# Nanobody binding to a Myxococcus TonB C-terminal domain-containing protein

The target is a TonB C-terminal domain-containing protein from Myxococcus.

Target sequence: MPRTAALLLLLSTLACHHSPDHSRPPRGQDRLTRLLEGPLDADSIRAVIQENREEIRQCYWWVWGTRPLRYGKTTIRFVIAADGYVSEAKVEKTTLYESEMEDCIVGQVRTWRFPKPSTKLGKVVVSYPFIFKQPS

Starting nanobody, numbered sequentially along the chain: QVQLVQSGGGLVQAGGSLRLSCAASVRNFGLFGMGWYRQAPGKQRELVADIRLFGGTNYADSGKGRFTISRDNAKNTVYLQMNRLKPEDTAVYYCHAIAGSYSGDDAWGQGTQVTVSS

All structures and binding effects described here are computed estimates that would need to be confirmed by experiment.

## CDR1 and CDR2 around target Trp62

With Asn28Met in CDR1, the binder is predicted to outbind the starting design. The starting nanobody cannot be placed reliably on the target, whereas this variant adopts a defined pose. Met28 itself makes no consistent contact with the target, so the contacts do not explain the gain. Exchanging a polar amide for a hydrophobic side chain may instead influence the shape of the loop. Met28 is carried forward.

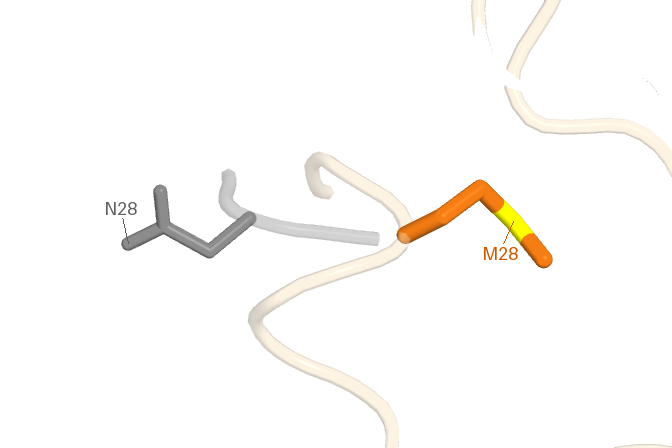
Asn28Met, with the old binder laid onto the new pose, the old side chain in gray and the new one in orange; target residues are blue in close-ups, but none is near enough to appear here. These views use one predicted model apiece and draw its polar contacts as dashes; only those that persist from model to model count as bonds in the text.

For the Phe29Ile variant, also in CDR1, predicted binding is essentially unchanged from the best design so far. The binder's Phe29 rests against target Trp62, while the smaller, branched isoleucine only grazes it. This aromatic pairing therefore seems to contribute little, and Phe29 stays.

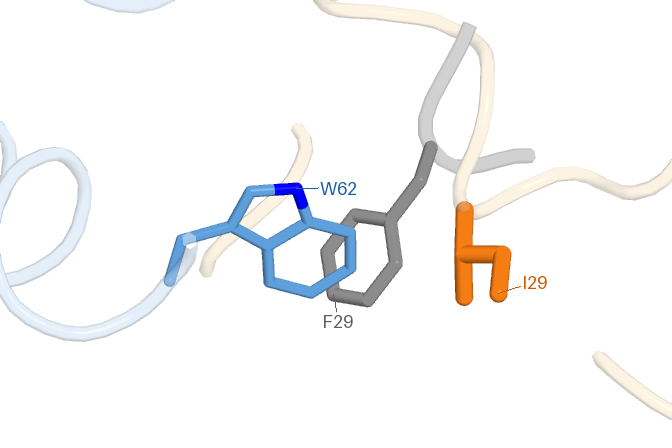
Phe29Ile beside target Trp62.

With Phe54Trp in CDR2, the binder is expected to grip the target about as well as the best design so far. Phe54 lies across two target helices, against Glu55, Gln58, Trp62, Cys104 and Gln108. Tryptophan keeps the contacts with Glu55, Gln58 and Gln108 but gives up close packing with Trp62 and Cys104. Its broader ring may compensate for that loss, but it brings no net advantage and Phe54 is retained.

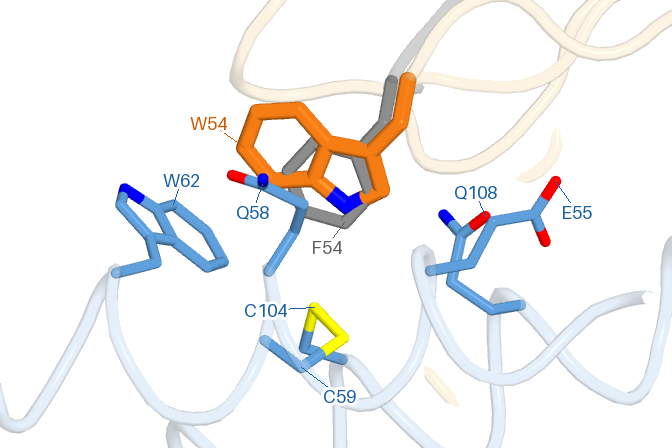
Phe54Trp among target Glu55, Gln58, Cys59, Trp62, Cys104 and Gln108.

## Loop positions at the margins of the interface

With Tyr102Lys in CDR3, the modelled binder appears to outbind the best design so far. Tyr102 has no lasting contact with the target, whereas Lys102 forms a hydrogen bond through its backbone to target Arg110. Since that bond does not use the lysine's charged tip, the benefit plausibly comes from letting the main chain of the loop settle against the target. Lys102 is kept alongside Met28.

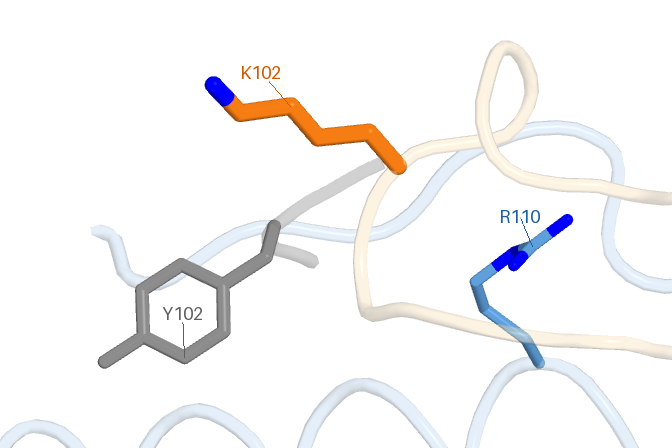
Tyr102Lys near target Arg110, with the old binder laid onto the new pose.

For the Met28Asn variant, which restores the original CDR1 residue, predicted binding deteriorates sharply. Although Met28 has no regular partner on the target, the binder loses its reliable placement when asparagine returns, even with Lys102 present. Methionine is thus favored over asparagine in both backgrounds, probably through an indirect effect on the loop, and it stays.

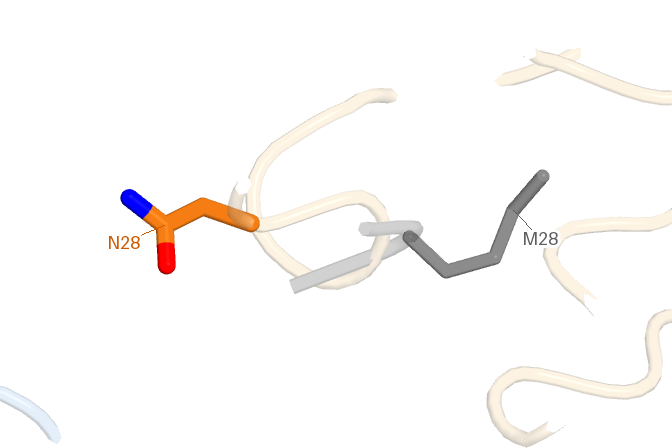
Met28Asn, with the variant laid onto the earlier design's pose and no target residue near enough to draw.

## CDR2 on the helices and CDR3 around target Arg110

With Phe54Val/Asp106Glu, in CDR2 and CDR3 respectively, the binder is predicted to grip far worse than the best design so far. Beforehand, Phe54 spans the target's helices and binder Asp106 forms a salt bridge with target Arg110. The variant has no dependable pose from which to read contacts. Valine offers much less packing surface, and glutamate holds the same charge one carbon farther out, so either or both could be responsible. Neither is kept.

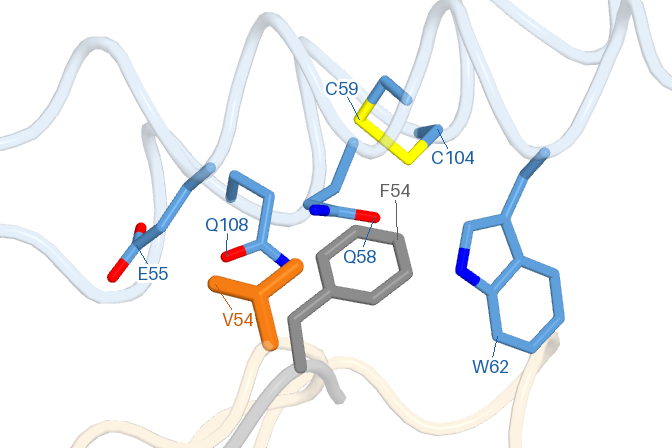
Phe54Val with target Glu55, Gln58, Cys59, Trp62, Cys104 and Gln108.

With Ser101Ala/Ser103Pro in CDR3, the binder appears to match the best design so far in computed binding. Ala101 sits against target Asp103 and Val106 just as the serine does, suggesting that the hydroxyl is dispensable in this pose. Binder Ser103 only brushes target Arg110, and proline makes similarly light contact with target Ser87 and Arg110. The pair is not carried forward.

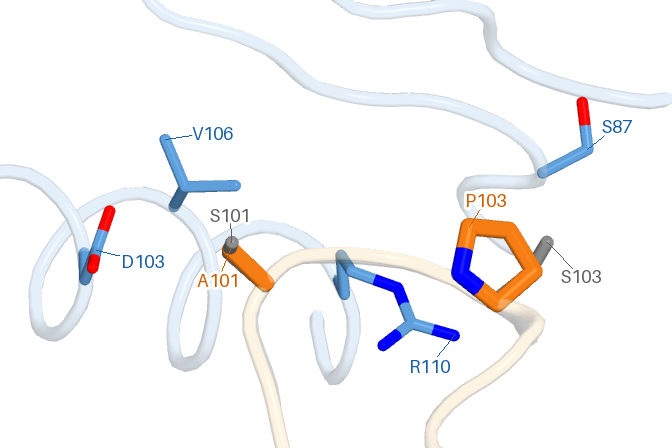
Ser101Ala/Ser103Pro with target Ser87, Asp103, Val106 and Arg110.

For the Phe54Ile variant, binding to the target is predicted to weaken. Isoleucine still meets target Glu55, Gln58 and Gln108 but loses Trp62 and Cys104. Nearby, binder Arg52 stops lying against target Glu55, and binder Asn58 trades its hydrogen bond to the backbone of target Thr111 for one to target Tyr85.

Tryptophan loses the same direct contacts without a penalty, so those losses alone cannot account for the result. A flat aromatic ring may support the surrounding CDR2 contacts in a way that a branched aliphatic group does not. Phe54 remains.

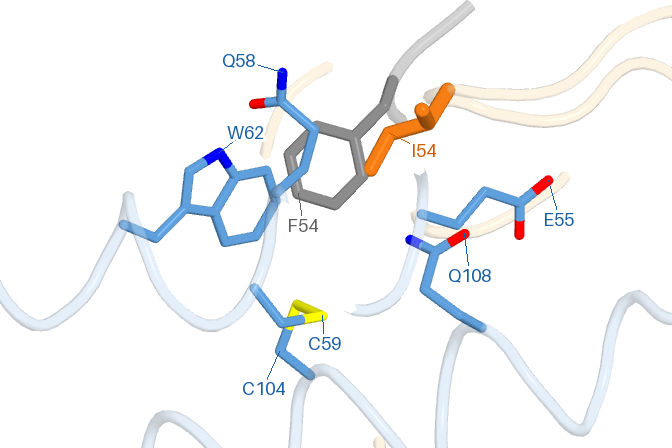
Phe54Ile facing target Glu55, Gln58, Cys59, Trp62, Cys104 and Gln108.

With Asp106Trp in CDR3, the binder's modelled grip is worse than that of the best design so far. The salt bridge to target Arg110 gives way to a glancing contact from a bulky, neutral ring. Elsewhere, the backbone of binder Thr57 gains a hydrogen bond to target Gln29, while binder Asn58 loses its bond to the target's Thr111 backbone. The missing charge pair is the likeliest cause, and Asp106 is retained.

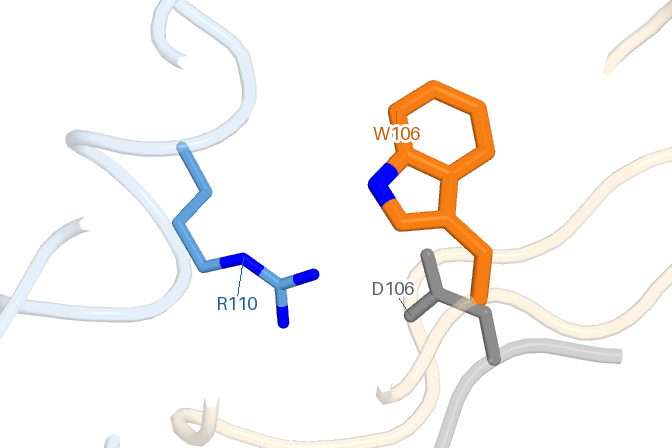
Asp106Trp beside target Arg110.

With Ile98Glu/Ser101Gln in CDR3, the binder is expected to underperform the best design so far by a wide margin. Ile98 lies against target Arg110 and Thr111, and Ser101 against target Asp103 and Val106, but with both replaced no convincing pose emerges. Although glutamate might seem a natural partner for Arg110, it could be burying a charge where nonpolar packing is needed. Glutamine could also be too large for a site that accepts serine or alanine. These effects cannot be separated, and both replacements are dropped.

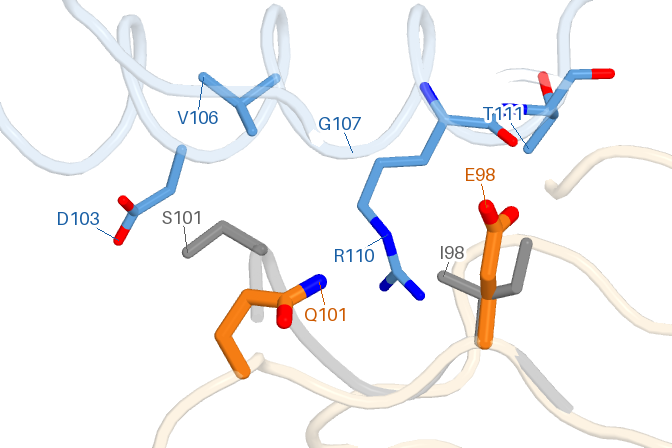
Ile98Glu/Ser101Gln, laid onto the earlier design's pose, with target Asp103, Val106, Gly107, Arg110 and Thr111.

## The polar patch at target Asn52 and Glu55

For the Arg52Tyr/Asp106Glu variant, spanning CDR2 and CDR3, computed binding deteriorates greatly. In the best design so far, binder Arg52 hydrogen-bonds to target Asn52, forms a salt bridge with Glu55, and lies along Glu55 and Thr111. The variant cannot be positioned with any certainty. Tyrosine removes the positive charge, while glutamate may disturb the geometry of the binder's other salt bridge, to target Arg110. Asp106Glu also accompanies Phe54Val in a large loss, which makes it suspect, but it is not tested alone. Neither replacement is adopted.

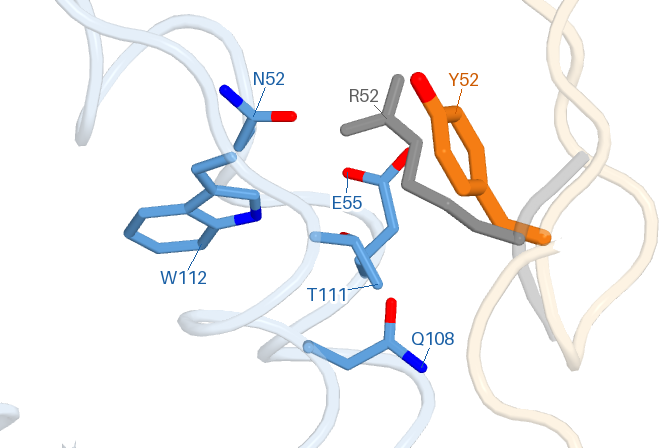
Arg52Tyr with target Asn52, Glu55, Gln108, Thr111 and Trp112.

With Arg52Lys/Gly56Lys in CDR2, the binder is predicted to grip the target better. Lys52 loses the salt bridge to target Glu55 but keeps the hydrogen bond to target Asn52, and it now both rests against and hydrogen-bonds to Thr111. Where Gly56 only skims target Glu55, Lys56 lies along it and hydrogen-bonds to target Asn52 and the backbone of Glu51.

Binder Leu47 loses its packing with target Tyr85, and binder Asn58 its bond to the Thr111 backbone. The wider polar network of the two flexible lysines seems to outweigh these losses, though neither can be credited alone. Both are carried forward.

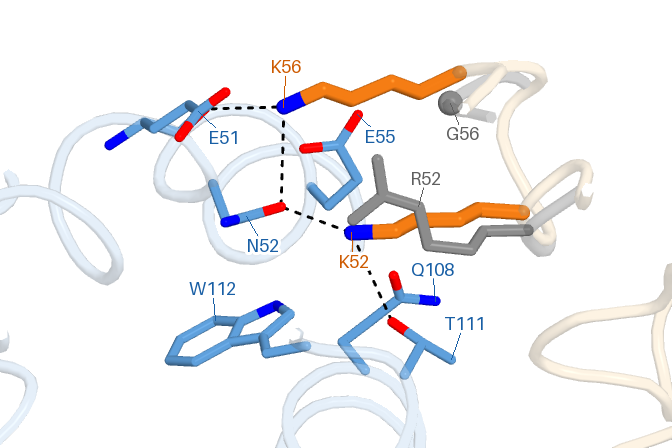
Arg52Lys/Gly56Lys with target Glu51, Asn52, Glu55, Gln108, Thr111 and Trp112.

## The target helix from Asp103 to Thr111

With Phe29Lys/Gly33Leu in CDR1, the modelled binder appears to outbind the best design so far. Leu33 supplies a nonpolar side chain against target Thr111, which glycine hardly reaches. Lys29 gives up the phenylalanine's contact with target Trp62 and finds no stable partner.

Around them, binder Phe32 moves from target Asp103 to Gln108, binder Tyr37 gains a hydrogen bond to target Tyr85, and Lys52 settles against target Glu55. Lys56 loses its hydrogen bonds to target Glu51 and Asn52. Filling the space beside Thr111 is a plausible source of the gain, but the replacements are not tested separately. Both are kept.

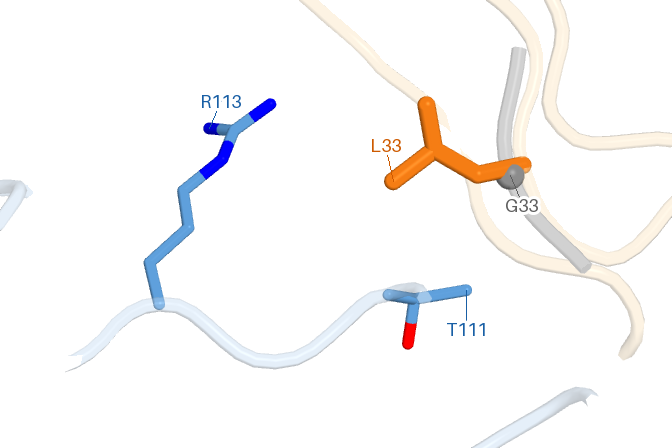
Gly33Leu near target Thr111 and Arg113, with the old binder laid onto the new pose.

For the Gly30Gln/Leu33Pro/Leu53Gln/Ser103Pro variant, which alters all three CDRs, predicted binding improves. In CDR1, Gln30 hydrogen-bonds to target Asp103 where glycine has no consistent contact, and Pro33 retains the packing with target Thr111 while adding Gly107. In CDR2, position 53 leaves target Trp62, and its new glutamine nestles against Cys104 and Gln108, hydrogen-bonding to Gln108 and the Cys104 backbone. In CDR3, Pro103 remains peripheral, brushing target Ser87 and Arg110 but no longer Glu88 and Ala89.

The binder also moves on the target. Lys29 gains a backbone hydrogen bond to target Trp62 and lies against Glu100, and binder Leu31 now covers Trp62. Binder Phe32 loses its packing with target Cys104, Gly107 and Gln108. The new amides plausibly suit the polar groups on this helix, and Ser103Pro makes little difference when paired with Ser101Ala, but no single cause is isolated. All four replacements are carried forward.

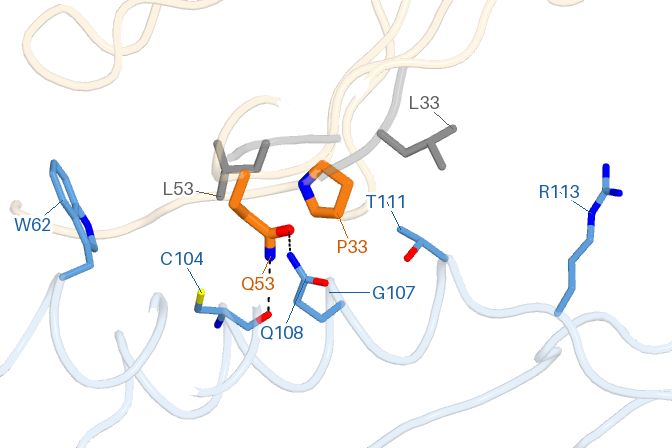
Leu33Pro/Leu53Gln with target Trp62, Cys104, Gly107, Gln108, Thr111 and Arg113.

With Asp106Ser in CDR3, the binder is expected to grip worse than the best design so far. The short, neutral serine only grazes target Arg110, and the salt bridge disappears. Distant contacts go too: the Lys29 backbone bond to target Trp62, and the packing of Gln53 with target Cys104 and of Lys56 with target Glu55. Since both a small and a large neutral residue fare worse here, the aspartate's charge is probably what matters. Asp106 stays.

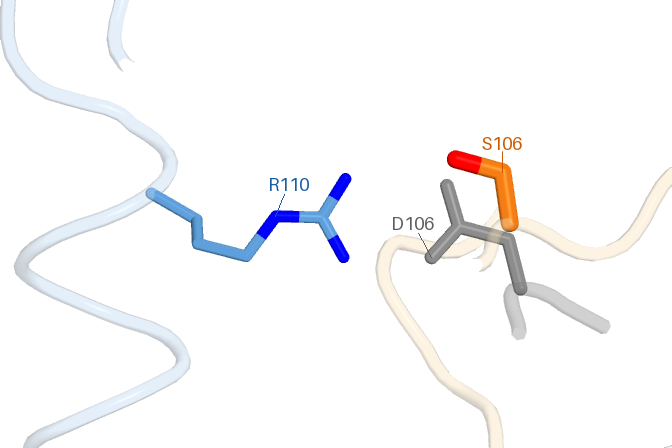
Asp106Ser beside target Arg110.

## The interface as a whole

The best design overall carries Asn28Met/Phe29Lys/Gly30Gln/Gly33Pro/Arg52Lys/Leu53Gln/Gly56Lys/Tyr102Lys/Ser103Pro. It is predicted to bind far better than the starting nanobody, and its interface is modelled with confidence.

Final sequence: QVQLVQSGGGLVQAGGSLRLSCAASVRMKQLFPMGWYRQAPGKQRELVADIKQFGKTNYADSGKGRFTISRDNAKNTVYLQMNRLKPEDTAVYYCHAIAGSKPGDDAWGQGTQVTVSS

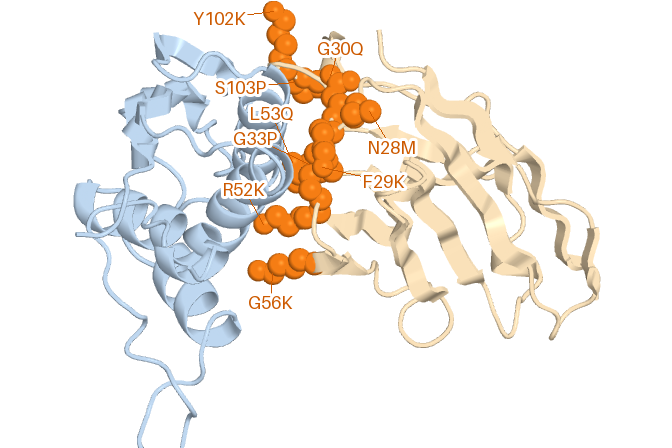
The whole final complex, with the target in pale blue, the binder in pale orange and the side chains that differ from the start as orange spheres.

Around target Arg110, the predictions favor a CDR3 that offers a salt bridge from Asp106, nonpolar packing from Ile98, and backbone hydrogen bonds from Gly100 and Lys102. A small residue seems to suit binder position 101, where serine hydrogen-bonds to the backbone of target Ala89.

On the helices, they favor an aromatic ring at binder position 54, against target Gln58, Cys59, Trp62 and Cys104, with binder Lys29, Leu31 and framework Asn73 also surrounding Trp62. Compact Pro33 fits against target Gly107 and Thr111. Long polar or basic side chains suit the rest: binder Arg27 pairs with target Glu100 and Asp103, Gln30 with target Asp103, Gln53 with target Cys104 and Gln108, Lys52 with target Asn52, and Lys56 lies along target Glu55. Most of these replacements are supported only in combination.

The predictions argue against asparagine in place of Met28, a branched aliphatic residue in place of Phe54, and a neutral residue in place of Asp106. They also counsel caution with Asp106Glu, Arg52Tyr, Ile98Glu and Ser101Gln, each seen only in pairs that are predicted to bind far worse.